# Nanobody mutations against a bacterial MPN domain-containing protein

The starting design is a 120-residue nanobody (VHH) that sits across a helix and a neighbouring loop of its target, a bacterial MPN domain-containing protein. All structures and changes in binding here are predictions, not measurements.

Target sequence: MTPTALFVPSAAFATMIGHMYDGYPLEACGLLIGSGQRVDRFVPCTNLSRSARVYTIDPKEHLRAERDADDAGREVIGVVHSHTHSEPYPSPTDVAQAPDPSWHYVIVSLKREAPETRSYRIVDGEISEEPIAVA

Starting design: QLQLVESGGGLVQAGGSLRLSCTASGRTIYMGWFRQGPGKEREFVARIYWASGATYYADSVKGRFTISRDNAKNTLYLQMNSLKSEDTAVYYCAATLNLVGVEPSEWDSWGKGTRVTVSS

The predicted pose of the binder on its target:
């Protein structure tokens, strides 16, 4: 099986990881802008959640990102959040409340010395991992 | 708070079809439909993620109802086919700025509802 990779530009990947560390020890989140399997940029967002296992992206930031993407002929294609103390894998809550089956669900674990980043699709409650290609 | 105005309700025979509309006063992240039958609690019917058009349906309506939107008209639709007497309810348009599930308490804005009566 050769699953299609999510392509992330090096600059966007670096910004994403930096944002996750800037939030440590709290979980951080943001949005991926692009088209299909190709990310153009990462939009850092404010996580309003008081829960350690769900993301609650600031609605104003989310709506702004949707408008900016649409104006540029692009889409919000995914969400990134950090796990400060657990593996880079979707929680049961993440699966139950996944908003869009076409989204890429990227999780950056900061549990270990080096960040561990994985990307997933969540379709009808089924999790499947996809590779990330950074260039 | 978003203003939501439903229309299109009415009386229809079982097996028939009806299309509901809901016009929104502004942009939102999710829109959806809920319904409340006689003597019942308000229950989820369908939702749509506005930007992408991604949809999610309650099991009871899957395959018979279709939620859709017209971005230019800022209008949500519910196409109801193969209607059954148990579909009789007041149908409510709802919207929220949050990424949410199916519980009515998770939704921020509500219309006043439009009545659908399915006769035998």

Numbering runs sequentially along each chain and follows no antibody scheme. On the target helix, binder I29 lies against H62 and L63, binder L97 against P59 and L63, and binder A51 against E66. Binder Y49 hydrogen-bonds to target H62 and E66 and also touches W103. On the target loop, binder Y30 rests on P99, while target D100 forms a hydrogen bond with binder S52 and meets binder A54. Binder L99 bridges helix and loop, touching target H62 and P99. Each mutant is made from the best design so far, called the parent, and compared with it.

1. N98→T + L99→F changes adjacent residues in the binder's CDR3 loop. N98 only grazes target P59, and L99 lies against target H62 and P99. The mutant's predicted affinity for the target increases, and it becomes the parent. T98 meets target T56, while F99 keeps the leucine's partners and adds target Y55, I57 and W103. Hydrogen bonds also appear from binder R47 to the backbone of target A98 and from binder E106 to target Q97. A fuller fit probably helps, but neither mutation can be credited alone.

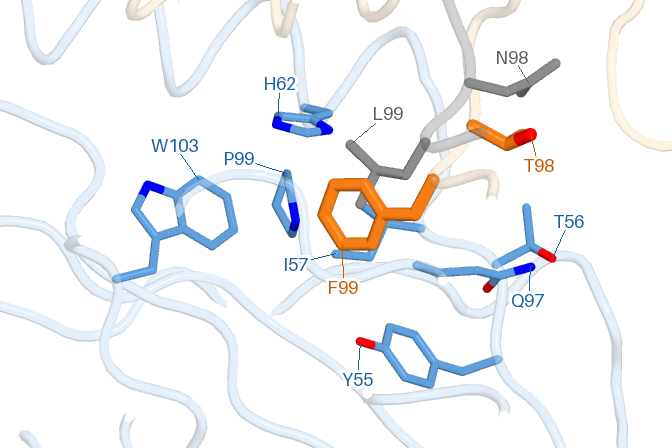
N98→T + L99→F, with old side chains in gray, new ones in orange, and target residues including Y55, T56, I57, H62 and W103 in blue. These views use one predicted model apiece and draw its polar contacts as dashes; only those that persist from model to model count as bonds in the text.

2. A51→G removes the binder methyl group that rests against target E66. As a result, predicted affinity decreases sharply. G51 hardly reaches E66, and binder E106 loses its hydrogen bond to target Q97. The methyl may help seat the binder on the helix, and glycine may also make the binder's loop too flexible.

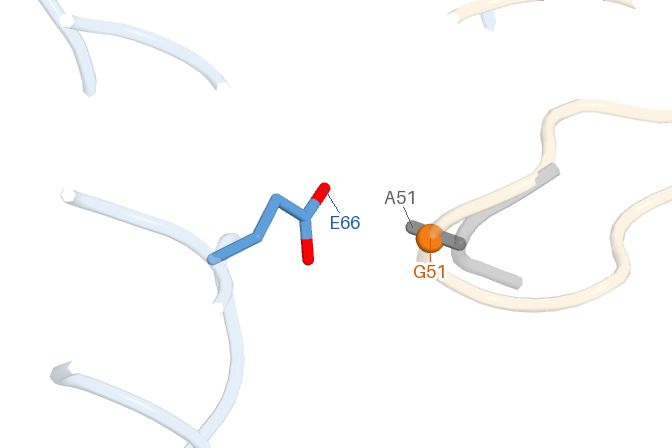
A51→G beside target E66.

3. G101→Y puts an aromatic ring on a binder residue that only brushes target A96 and Q97. The mutant is predicted to bind less tightly than the parent. Y101 settles against A96, but the hydrogen bond between binder E106 and target Q97 disappears. Making room for the ring may shift CDR3 enough to cost more than the added contact returns.

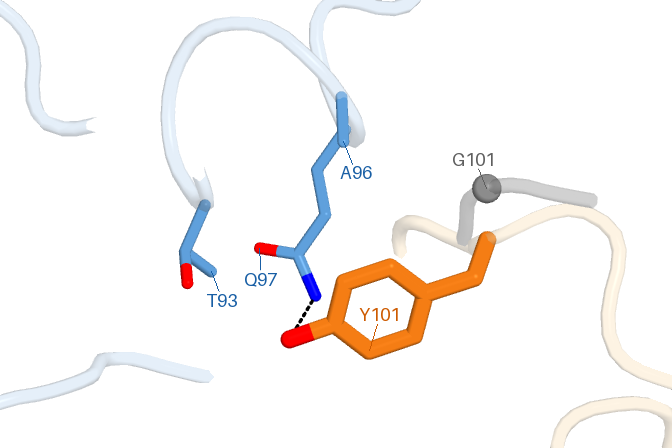
G101→Y with target T93, A96 and Q97.

4. Y30→L + A51→L places leucine on each side of the interface. Binder Y30 hydrogen-bonds to the backbone of target Q97 and rests on target P99, while binder A51 touches target E66. This double mutation in the binder is predicted to weaken binding greatly. No reliable bound arrangement emerges, so there are no new contacts to read. Leucine may be too bulky beside E66, but its effect there cannot be separated from the change at position 30.

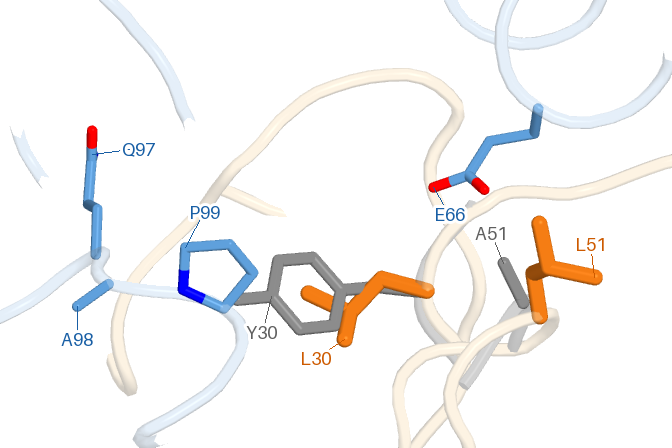
Y30→L + A51→L laid onto the parent's pose, with target E66, Q97, A98 and P99.

5. R47→M + L97→I replaces the binder arginine that hydrogen-bonds to the backbone of target A98 and the leucine that touches target P59. Grafting the pair onto the parent greatly loosens its modelled grip, and the mutant cannot be placed on the target with confidence. Methionine's side chain cannot donate the arginine's hydrogen bond, which is a plausible cause. Isoleucine branches closer to the backbone than leucine and could also contribute.

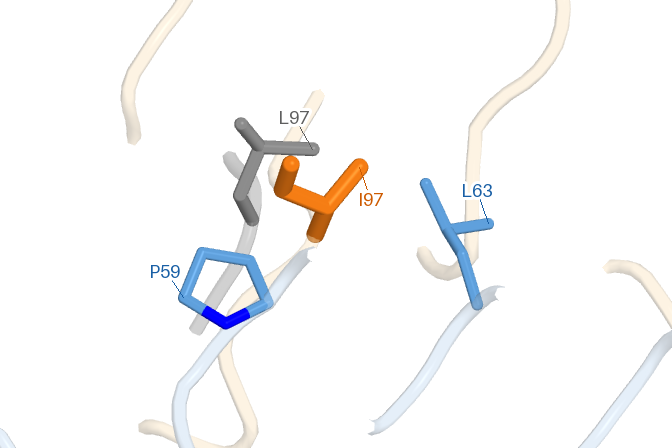
L97→I with target P59 and L63.

6. A54→Y enlarges a small binder residue lying against target D100. The mutant's computed affinity for the target decreases. Y54 keeps the D100 contact and extends to target P101, while binder E106 loses its bond to target Q97. The ring may nudge the binder out of position along this loop, so that touching more of the target brings no net gain.

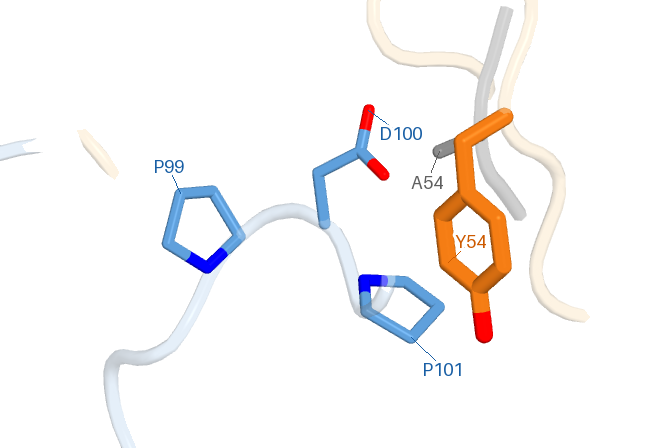
A54→Y with target P99, D100 and P101.

7. R47→W changes only the binder arginine that bonds to the backbone of target A98. As a result, expected affinity falls steeply, and the binder's placement becomes uncertain. A rigid indole is unlikely to reproduce the reach and hydrogen bonding of arginine. Together with mutant 5, this suggests that hydrophobic bulk is a poor substitute for a long polar side chain here.

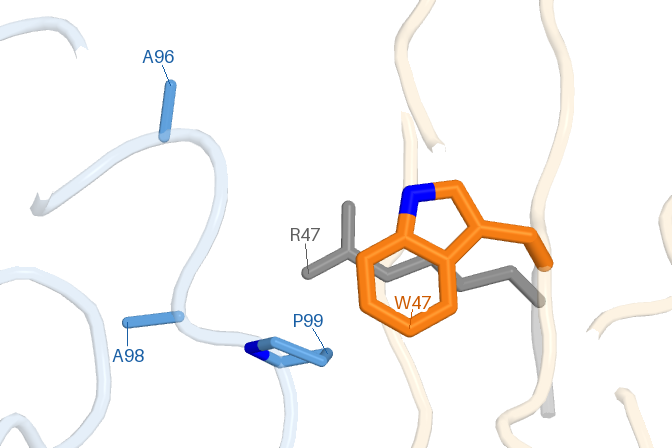
R47→W with target A96, A98 and P99.

8. E106→S shortens the binder side chain that hydrogen-bonds to target Q97. The modelled complex is less tightly bound than the parent's. S106 makes no lasting contact with the target, and binder R47 loses its bond to target A98. Binder F99 gains contact with target Q97 but leaves Y55 and I57. Serine is probably too short to reach Q97, and the wider changes suggest that glutamate also helps position CDR3.

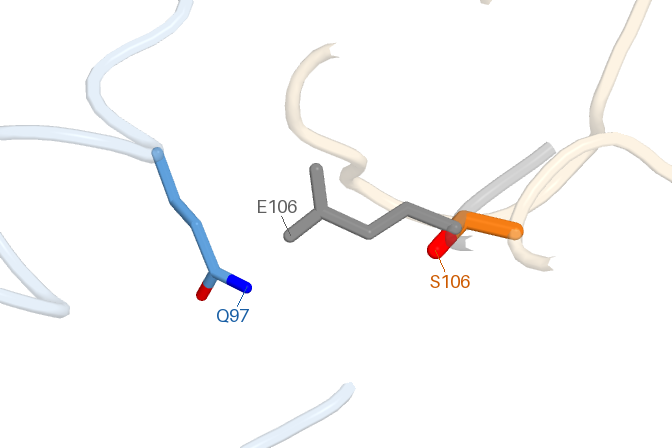
E106→S beside target Q97.

9. Y30→W puts a larger ring where the binder's tyrosine bonds to the backbone of target Q97 and lies on target P99. This aromatic swap in the binder is predicted to weaken binding. W30 touches target H62 and P99 but lacks the backbone bond. Binder F99 picks up target Q97, while binder Y49 comes off target P99 and binder E106 loses its bond to Q97. The indole may crowd its neighbours at the interface.

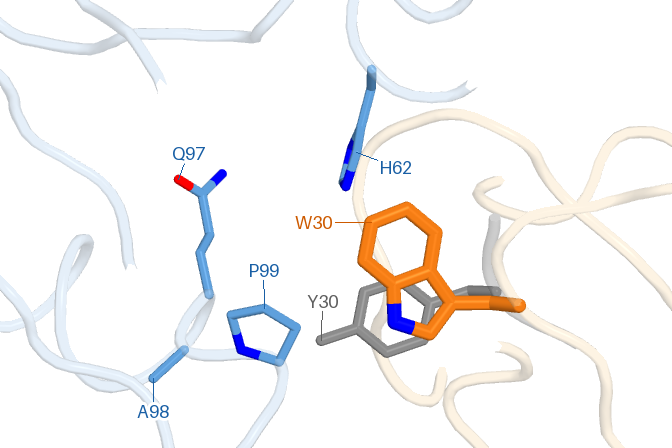
Y30→W with target H62, Q97, A98 and P99.

10. Y49→K replaces a binder tyrosine that hydrogen-bonds to target H62 and E66 and nestles against them, P99 and W103. Introducing it into the parent loosens the predicted grip severely, leaving no dependable model of the complex. Lysine could in principle pair with E66, but charge is apparently not enough. The site seems to need a ring to fill the space between helix and loop, with a hydroxyl for the polar partners.

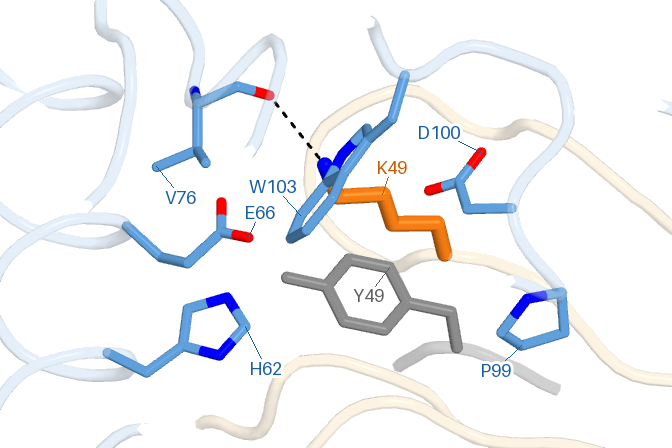
Y49→K with target residues including H62, E66, P99 and W103.

11. E106→Y exchanges the binder glutamate bonded to target Q97 for a large, neutral side chain. The mutant's predicted affinity for the target decreases. Y106 finds no stable partner on the target, and binder Y49 loses its close packing against target E66. Since serine and tyrosine both fall short, a hydroxyl seems unable to stand in for the carboxylate, whether on a short side chain or a long one.

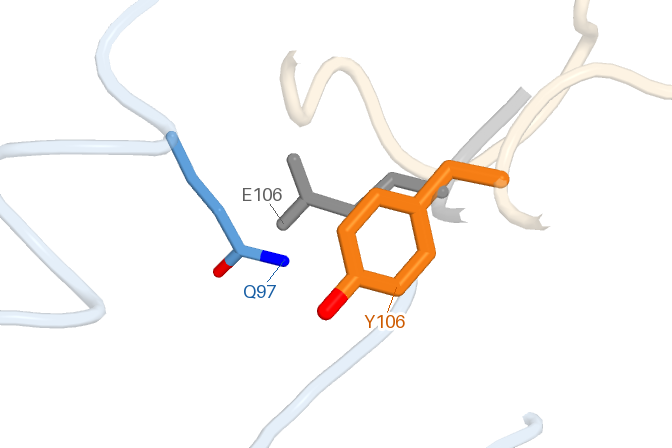
E106→Y beside target Q97.

12. S52→Y + F99→S adds a ring at one binder position and removes one at another. S52 hydrogen-bonds to target D100, and F99 sits among target Y55, I57, H62, P99 and W103. As a result of the pair, computed affinity drops sharply, with no well-defined binding position. Serine would leave a largely hydrophobic patch unfilled, and tyrosine may not fit beside D100. Either or both could be responsible.

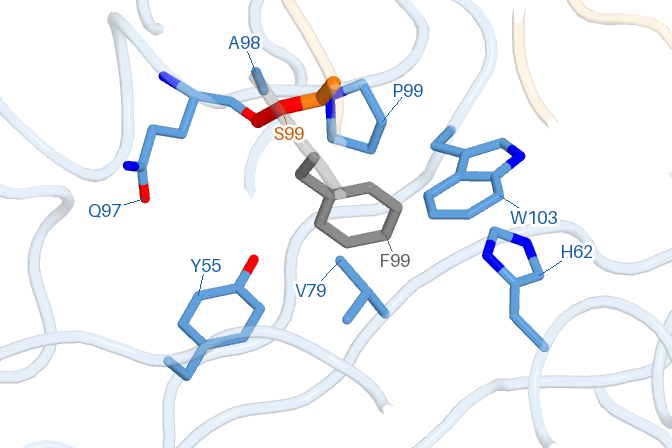
F99→S with target residues including Y55, H62, P99 and W103.

13. Y30→V + F99→N removes binder rings that both touch target P99. Y30 also bonds to the backbone of target Q97, and F99 reaches target Y55, I57, H62 and W103. The mutant is predicted to bind far less tightly than the parent, and its position on the target is unresolved. As in mutant 12, a polar residue at 99 is a reasonable suspect, though neither mutant tests that alone.

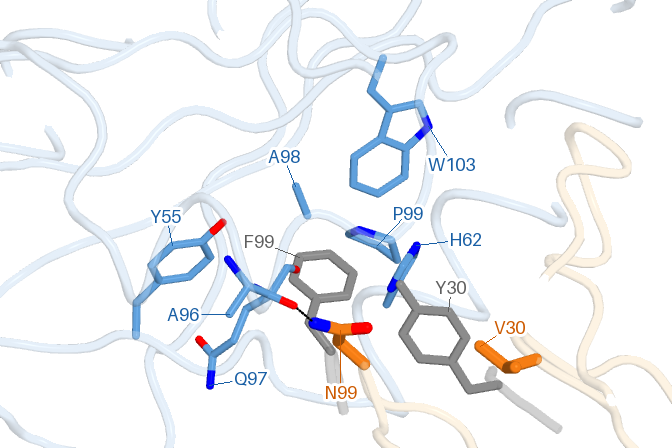
Y30→V + F99→N with target residues including Y55, H62, Q97, P99 and W103.

14. Y30→M puts a flexible, unbranched side chain in place of the binder tyrosine that touches target P99 and bonds to the backbone of target Q97. This single mutation in the binder is predicted to strengthen binding greatly, and the mutant becomes the parent. M30 only skims P99, while binder F99 gains contact with Q97. These contacts do not explain so large a gain, especially as Y30→W gives F99 the same new partner. Methionine may relieve crowding caused by a ring.

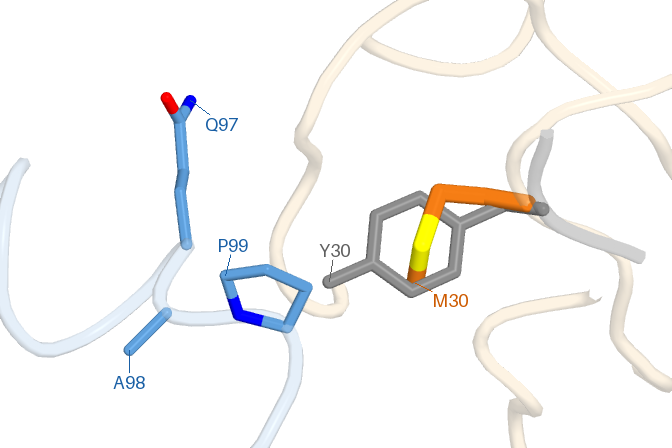
Y30→M with target Q97, A98 and P99.

15. R47→Q + Y49→S shortens two binder side chains while keeping them polar. R47 bonds to the backbone of target A98, while Y49 bonds to target H62 and E66 and touches P99 and W103. Grafting both onto the new parent greatly loosens its expected grip, and no convincing complex results. The shorter groups probably cannot reach the same partners, which agrees with the single mutations at both positions.

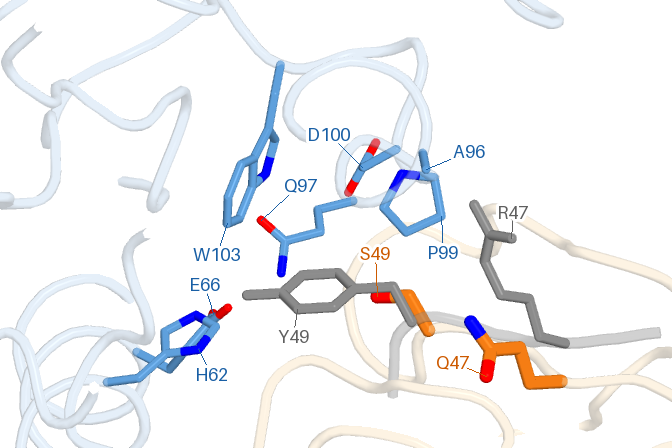
R47→Q + Y49→S with target residues including H62, E66, P99 and W103.

16. F99→L restores the binder's original leucine where phenylalanine now touches target Y55, I57, H62, Q97, P99 and W103. The mutant's predicted affinity is roughly maintained, and the parent stays. L99 keeps only H62, P99 and W103, and binder I29 loses contact with target P59. Covering this core with a hydrophobic group seems sufficient, at least alongside T98 and M30 in the binder. That cautions against crediting the gain in mutant 1 to phenylalanine.

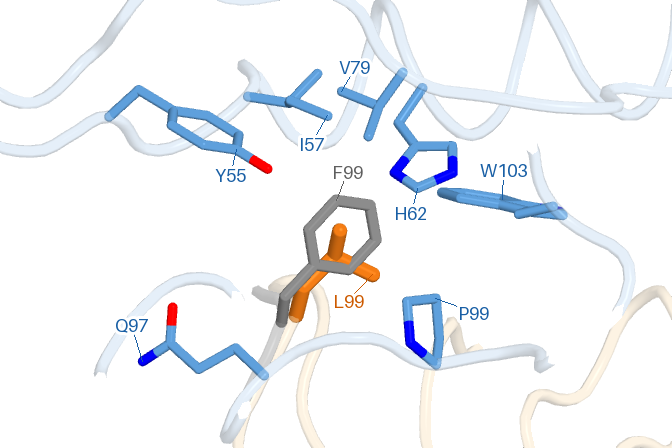
F99→L with target residues including Y55, I57, H62, P99 and W103.

17. A51→S + F99→L adds a hydroxyl to the binder residue touching target E66 and again removes the ring from the patch around target H62, P99 and W103. With these mutations, computed affinity holds about level, and neither is carried forward. S51 stays against E66 and now hydrogen-bonds to it, while the other contacts change as in mutant 16. Serine appears small enough to fit, but its new bond may only repay the cost of shedding water.

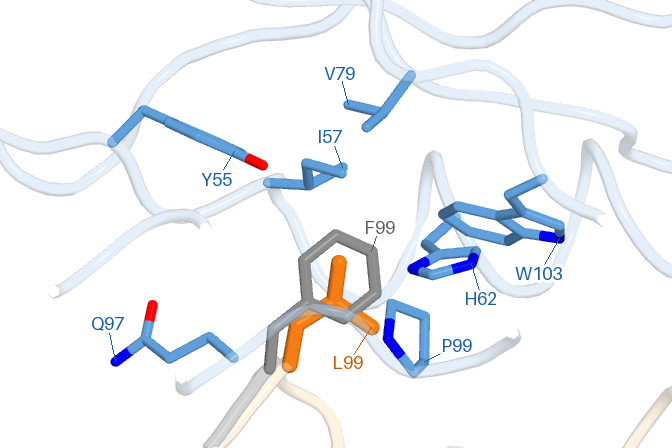
F99→L among target Y55, I57, H62, V79, Q97, P99 and W103.

18. A54→R places a long, positive side chain where the binder's alanine meets target D100. The modelled complex is far less tightly bound than the parent's, and its geometry cannot be trusted. Although arginine could form a salt bridge with aspartate, this result and A54→Y together suggest that the position has little room for a large residue, whatever its charge.

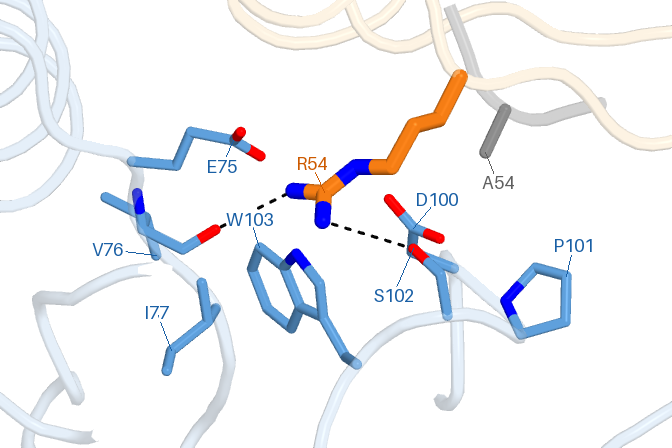
A54→R with target residues including E75, D100, P101 and W103.

The best design overall is mutant 14, which carries Y30→M + N98→T + L99→F. It is predicted to bind far better than the starting design, and its interface is modelled with confidence.

Final design: QLQLVESGGGLVQAGGSLRLSCTASGRTIMMGWFRQGPGKEREFVARIYWASGATYYADSVKGRFTISRDNAKNTLYLQMNSLKSEDTAVYYCAATLTFVGVEPSEWDSWGKGTRVTVSS

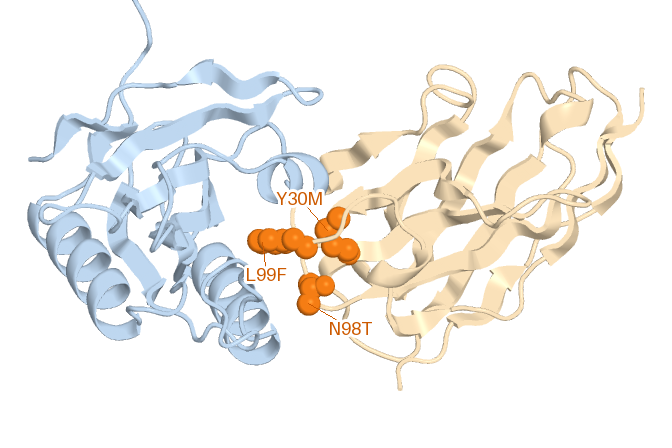
The whole final complex, with the target in pale blue, the binder in pale orange and the side chains that differ from the start as orange spheres.

The predictions favor a binder that spans the target's helix at P59 to E66 and its loop at A98 to W103. Binder Y49 and position 99 carry the centre. Position 49 is best kept as tyrosine, whose ring and hydroxyl both engage the target. Position 99 suits a sizeable hydrophobic residue against target H62, P99 and W103, with phenylalanine and leucine about equal. Binder R47 supplies a long donor to the backbone of target A98, and binder S52 a short polar partner for target D100. Binder I29 and L97 cover the helix and T98 meets target T56, although these three and S52 are never changed alone.

Around that centre, the predictions favor modest side chains on the binder: flexible methionine over a ring at 30, alanine or serine at 51, alanine at 54 and glycine at 101. Glutamate is preferred at 106, though its bond to target Q97 is easily lost and is not among the final design's main contacts. They disfavor replacing R47 or Y49, stripping position 51 to glycine, adding bulk at 54 or 101 and, less certainly, making position 99 small and polar.